Fitting a nanobody to the surface of RuvC

How does a binder grip a surface where acidic side chains, lysines and exposed backbone lie among greasy patches? Polar groups give up water when they are covered, so they need new partners in return. That was the problem posed by this site on the crossover junction endodeoxyribonuclease RuvC, from an unclassified member of the Spirochaetota.

The target sequence, possibly one domain of the protein, was: MASNQKILGIDPGYDIVGWSILNDNFKVENYGVIKTSPGEEFDERLLSIHRGLNNIIEEFKPNCAAVEKVFFQKNVKTAIPVAKAVGVILLTLKLKGIVYTEYSPTEIKHSVTGYGRATKDQIYFMMKKLLKLDSIEGPDDAADALAIAICHQISGKNLSLK

The starting nanobody was: QVQLVETGGGLVQAGGSLRLSCAASGSIFSTYVMGWFRQAPGKEREFVATISFTGINTYYADSVKGRFTISRDNGKNMVYLQMHSLKPEDTAIYYCAAGYNYNARSESYYDYWGQGTQVTVSS

Residues are numbered sequentially along each chain, not by an antibody scheme. Every structure and every verdict on binding here came from computation, not experiment.

On the target, the site took in a strand from N30 to K35, a helix carrying N55, E59 and F60, and a loop from E137 to P139. In the starting model, the nanobody's CDR2 lay against the helix, CDR3 ran along the strand, and CDR1 reached both strand and loop. Each trial altered the best design so far, which we will call the working design.

1. S27N+Y59N+Y100N was predicted to be severely damaging. Binder Y100 had paired its backbone with target V33 and rested against the target's E137 to P139 loop, while binder S27 had hydrogen-bonded to E137. Binder Y59 had only grazed target N55. The variant could not be placed reliably on the target. Losing the large ring at position 100 was a plausible cause, but three substitutions shared the blame. The starting nanobody remained the working design.

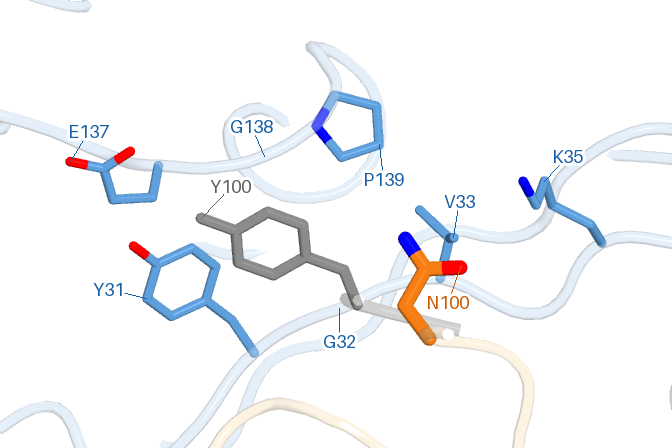
Y100N near target V33, E137, G138 and P139, with the old side chain in gray, the new one in orange and target residues in blue. In every panel, a dashed line is a polar contact in that particular model; the text counts only contacts that most of the models share.

2. F53N+I56K+R105T was expected to enhance affinity, and all three substitutions were carried forward. In CDR2, F53 had leaned on target W19, N30 and F60. The smaller asparagine let go of W19, kept the other two and added a hydrogen bond to N30. Binder K56 lay against target E59, as the isoleucine had, and bonded to the backbone of target E58, though it came near the like charge of target K61. Binder position 105 made no lasting contact in either form, and binder S27 lost its bond to target E137. A better polar match in CDR2 may have explained the gain.

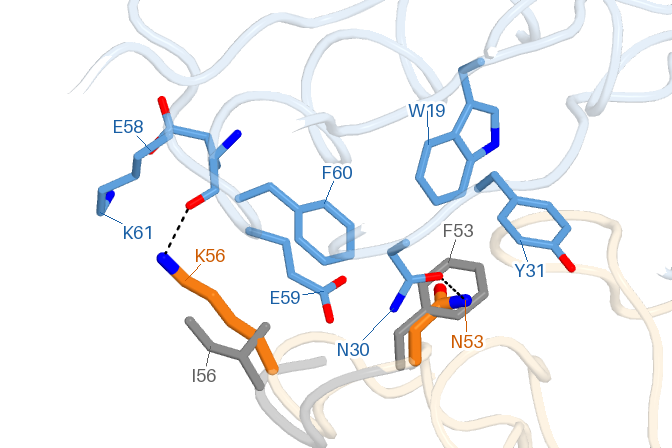
F53N and I56K with target W19, N30, E58, E59, F60 and K61.

3. A steep fall in affinity was expected from I28L+N57S+N101D, and it was dropped. Binder N101 had touched target K35 and hydrogen-bonded to its backbone, binder I28 had rested on target E137, and binder N57 had scarcely reached the helix. No dependable binding arrangement emerged afterwards. An aspartate beside a lysine might look attractive, but its charged side chain cannot donate a hydrogen bond as asparagine can, which was one possible explanation.

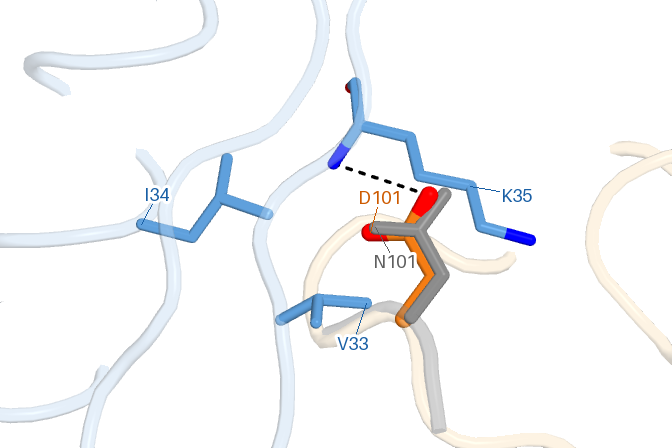
N101D beside target V33, I34 and K35.

4. N57R+N101G+Y102R was predicted to be highly damaging. Binder Y102 had bridged two parts of the target, pairing backbone to backbone with V33 while lying against helix residues N55, I56 and E59. It had also hydrogen-bonded to E59 and the N55 backbone. The substitutions removed that ring and the N101 side chain together, and the model found no convincing placement. Two added arginines evidently did not compensate, despite the acidic helix, and the working design stood.

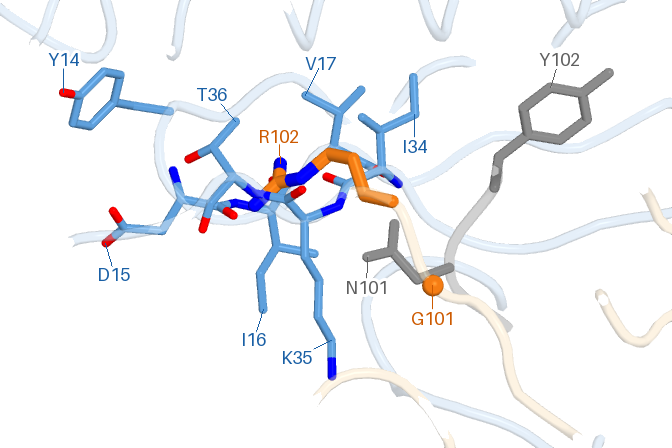
Y102R and N101G, with the variant laid onto the earlier design's pose, shown with target Y14 to V17 and I34 to T36.

5. Y109S, on its own, was predicted to be advantageous and joined the working design. This CDR3 tyrosine had pressed against target K35 and hydrogen-bonded to the backbone of target T36 and S37. Serine made no persistent contact, and binder I28 also came away from target E137. The contacts did not explain the improvement, though they showed that a residue can touch the target and still be dispensable.

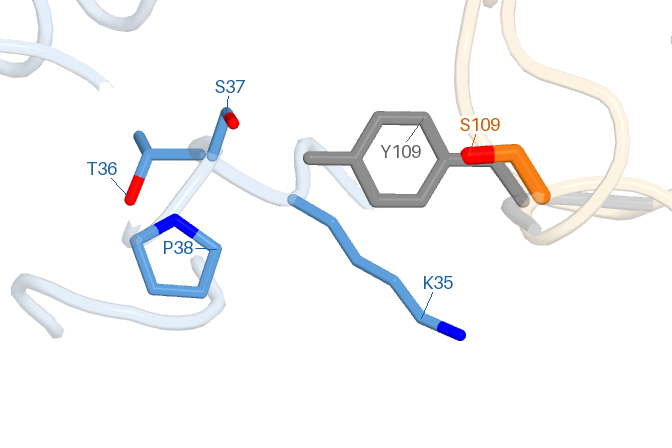
Y109S alongside target K35, T36, S37 and P38.

6. K56N+Y100Q was expected to reduce affinity sharply and was not kept. Binder K56 had lain on target E59, and binder Y100 had spread across target Y31, E137, G138 and P139. The variant had no trustworthy docked structure. Glutamine can offer the same backbone bonds as tyrosine but lacks its broad, flat face, which may have mattered, although K56N could also have contributed.

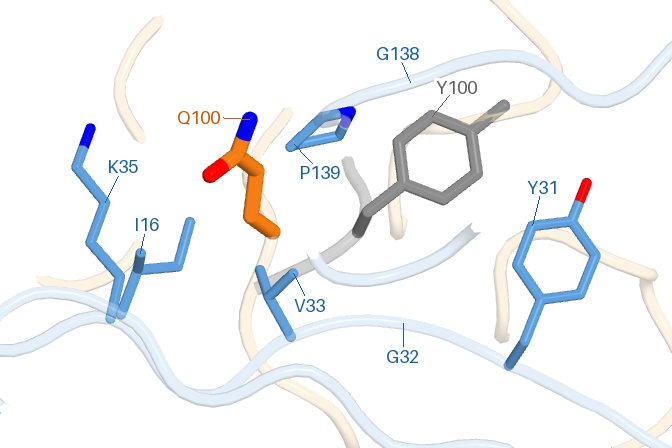
Y100Q among target Y31, V33, G138 and P139.

7. N57Y+Y59Q was expected to enhance affinity, and the pair was adopted. Binder N57 had only brushed the helix, whereas the new tyrosine settled against target N55. Binder Y59 had by now been hydrogen-bonding to N55, and its replacement held no regular contact. Elsewhere, binder S27 regained its bond to target E137, and binder K56 came to rest on target E58. In effect a tyrosine moved two positions along CDR2, perhaps to where it covered the helix better.

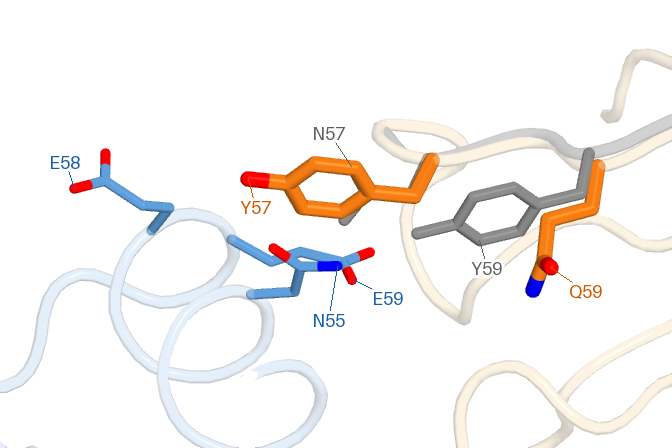
N57Y and Y59Q with target N55, E58 and E59.

8. T31I was predicted to be tolerated, leaving modelled affinity essentially unchanged. The CDR1 threonine had skimmed target N30 and Y31. Isoleucine made fuller contact with Y31 and reached target E137, but binder Y100 lost its own contact with Y31. One contact may simply have been traded for another, and the working design kept its threonine.

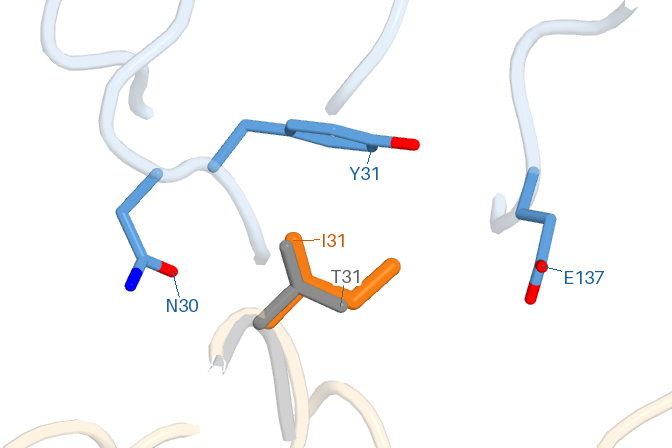
T31I next to target N30, Y31 and E137.

9. Y102F was expected to reduce affinity, so the tyrosine stayed. Phenylalanine preserved the backbone pairing with target V33 and lay against target N55, I56 and E59. Without the hydroxyl, however, the hydrogen bonds to E59 and the N55 backbone disappeared, and a new contact between binder Y57 and E59 did not make up the difference. With only one oxygen removed, this was good reason to infer that those bonds contributed beyond the ring's own fit.

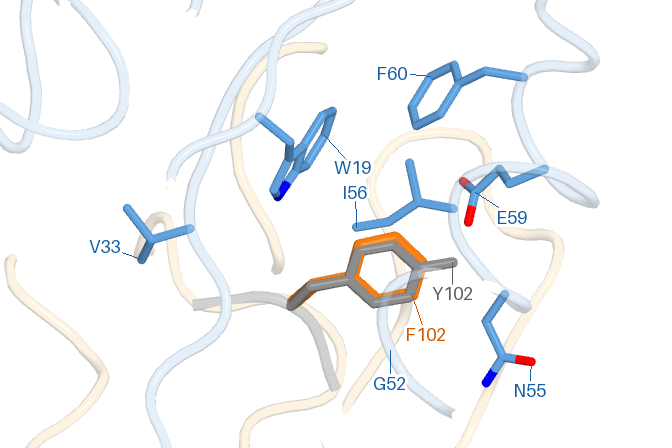
Y102F against target V33, N55, I56 and E59.

10. S52G was predicted to be severely damaging and was discarded. The binder's serine had hydrogen-bonded to target E59, which glycine hardly reached. The effects also spread, as binder K56 left target E58 and binder Y102 lost its bond to the backbone of target N55. The small hydroxyl probably both satisfied the carboxylate and helped organize its neighbours, and glycine's flexibility may have loosened CDR2 further.

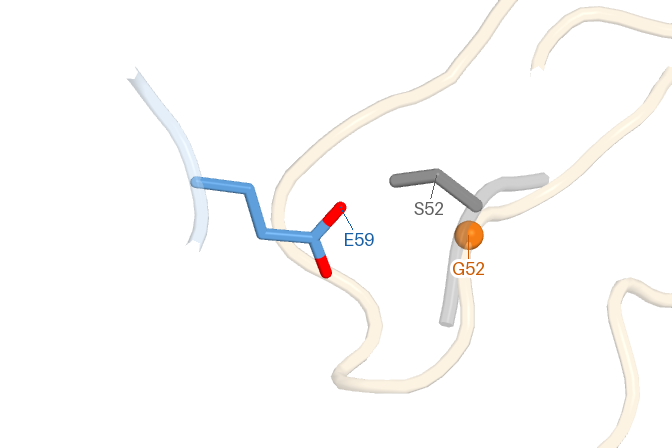
S52G opposite target E59.

11. For S27F+Y57M+Y102E, the prediction was a large loss of affinity, and the working design held. Binder S27 had bonded to target E137, binder Y57 had covered target N55, and binder Y102 had linked strand to helix. No reliable complex was obtained. Glutamate at position 102 would have put a negative charge near target E59, a likely source of repulsion, though its effect could not be separated from the other two.

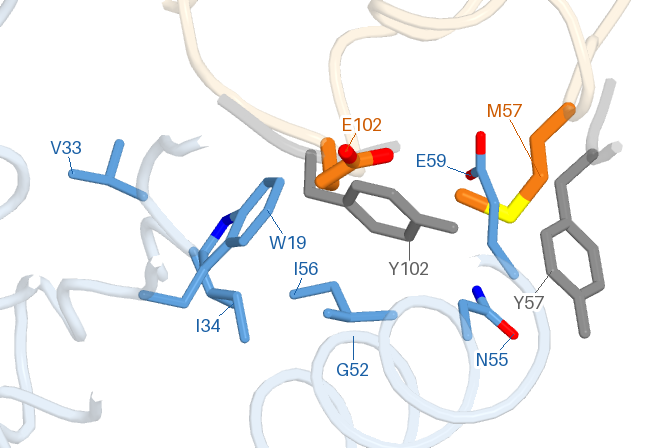
Y102E and Y57M with target V33, N55, I56 and E59.

12. N53F+Y57N+N101G was predicted to be strongly damaging and went no further. The nanobody shifted on the target. Binder F53 gave up the asparagine's bond to target N30 and lay against target W19, I56, E59 and F60. Binder N57 bonded to E59 instead of covering target N55, while binder G101 left target K35 for a backbone bond to N55. Binder K56 lost its hold on the helix. New contacts appeared, but apparently as part of a poorer overall fit.

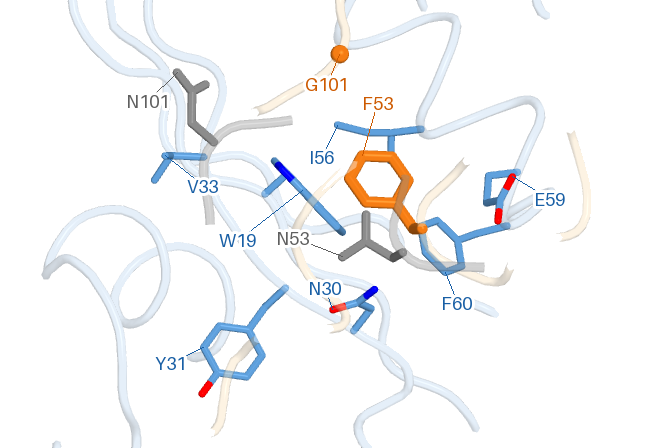
N53F and N101G with target W19, N30, V33, I56, E59 and F60.

13. N53F alone was expected to reduce affinity greatly, so asparagine was retained. The ring regained target W19 but could not hydrogen-bond to target N30. Binder T54 also lost contact with target F60, and binder Y102 lost its bond to the backbone of target N55. This reversal isolated one substitution from trial 2 and suggested that, in this setting, a compact polar side chain fitted better than a bulky one that disturbed its neighbours.

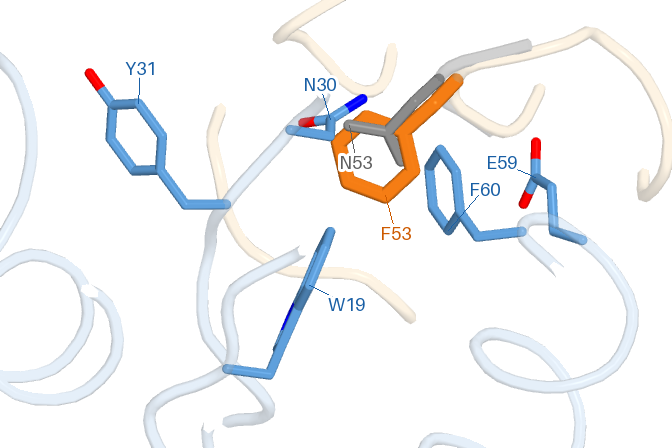
N53F near target W19, N30, Y31, E59 and F60.

14. Heavy damage was predicted for Y32F+Y100A+N101K, and it was set aside. Binder Y32 had been hydrogen-bonding to target E137, binder Y100 had covered target Y31, G138 and P139, and binder N101 had held the backbone of target K35. The variant found no credible position. The missing hydroxyl, the missing ring and a lysine placed near K35 were all reasonable suspects.

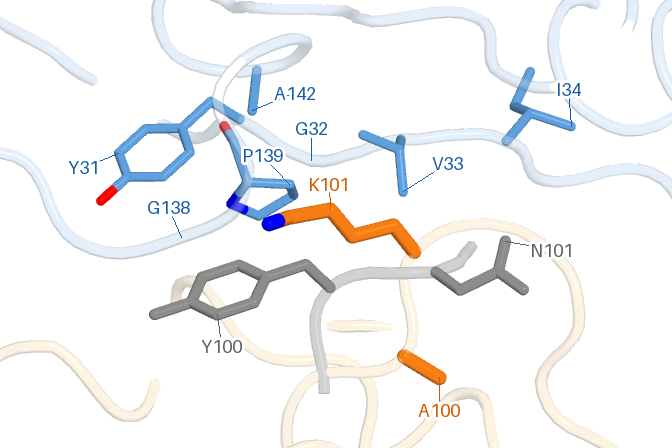
N101K and Y100A, with the variant laid onto the earlier design's pose, shown with target Y31 to I34, G138 and P139.

15. Y57G+Y100K was expected to reduce affinity by a wide margin, and neither substitution was kept. Binder K100 preserved the backbone pairing with target V33 and stretched along target Y31, G32, E137 and P139, but no longer touched G138. Binder G57 lost contact with target N55, and binder K56 slipped off target E58. Bringing a lysine to E137 seemingly could not repay the loss of two aromatic rings.

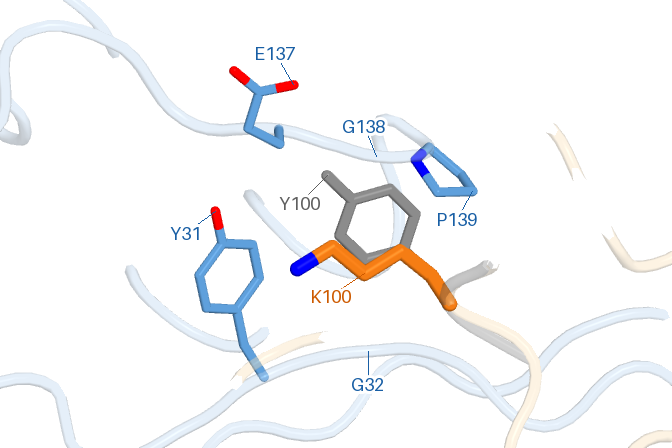
Y100K among target Y31, G32, E137, G138 and P139.

The best design overall was the one from trial 7, carrying F53N+I56K+N57Y+Y59Q+R105T+Y109S. It was predicted to bind far better than the starting nanobody, and its interface was modelled with confidence.

Its sequence was: QVQLVETGGGLVQAGGSLRLSCAASGSIFSTYVMGWFRQAPGKEREFVATISNTGKYTQYADSVKGRFTISRDNGKNMVYLQMHSLKPEDTAIYYCAAGYNYNATSESSYDYWGQGTQVTVSS

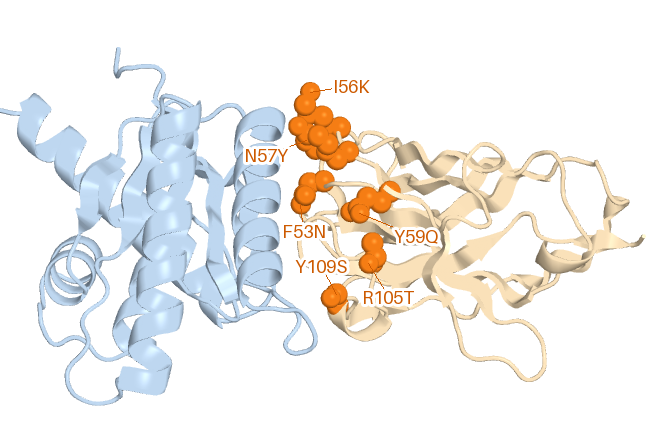
The whole final complex, with the target in pale blue, the binder in pale orange and the side chains that differ from the start as orange spheres.

So what did this target want from a binder? The predictions favored a CDR3 whose backbone paired with target V33 at positions 100 and 102, with tyrosine at both and asparagine between them. The case for the Y102 hydroxyl was direct, whereas Y100 and N101 were only ever changed alongside other residues. In CDR2, they favored small hydrogen-bonding side chains: S52, which joined T54 and Y102 around target E59, and N53, facing target N30. Binder K56 and Y57 lay along the helix, although each arrived with other substitutions, and serine was preferred to tyrosine at binder position 109.

The predictions argued against removing the hydroxyls at binder positions 52 and 102, against phenylalanine at 53, and against combinations that shrank or charged positions 100 to 102. On the whole, they favored supplying the target's polar groups with well-placed partners over simply adding greasy contact.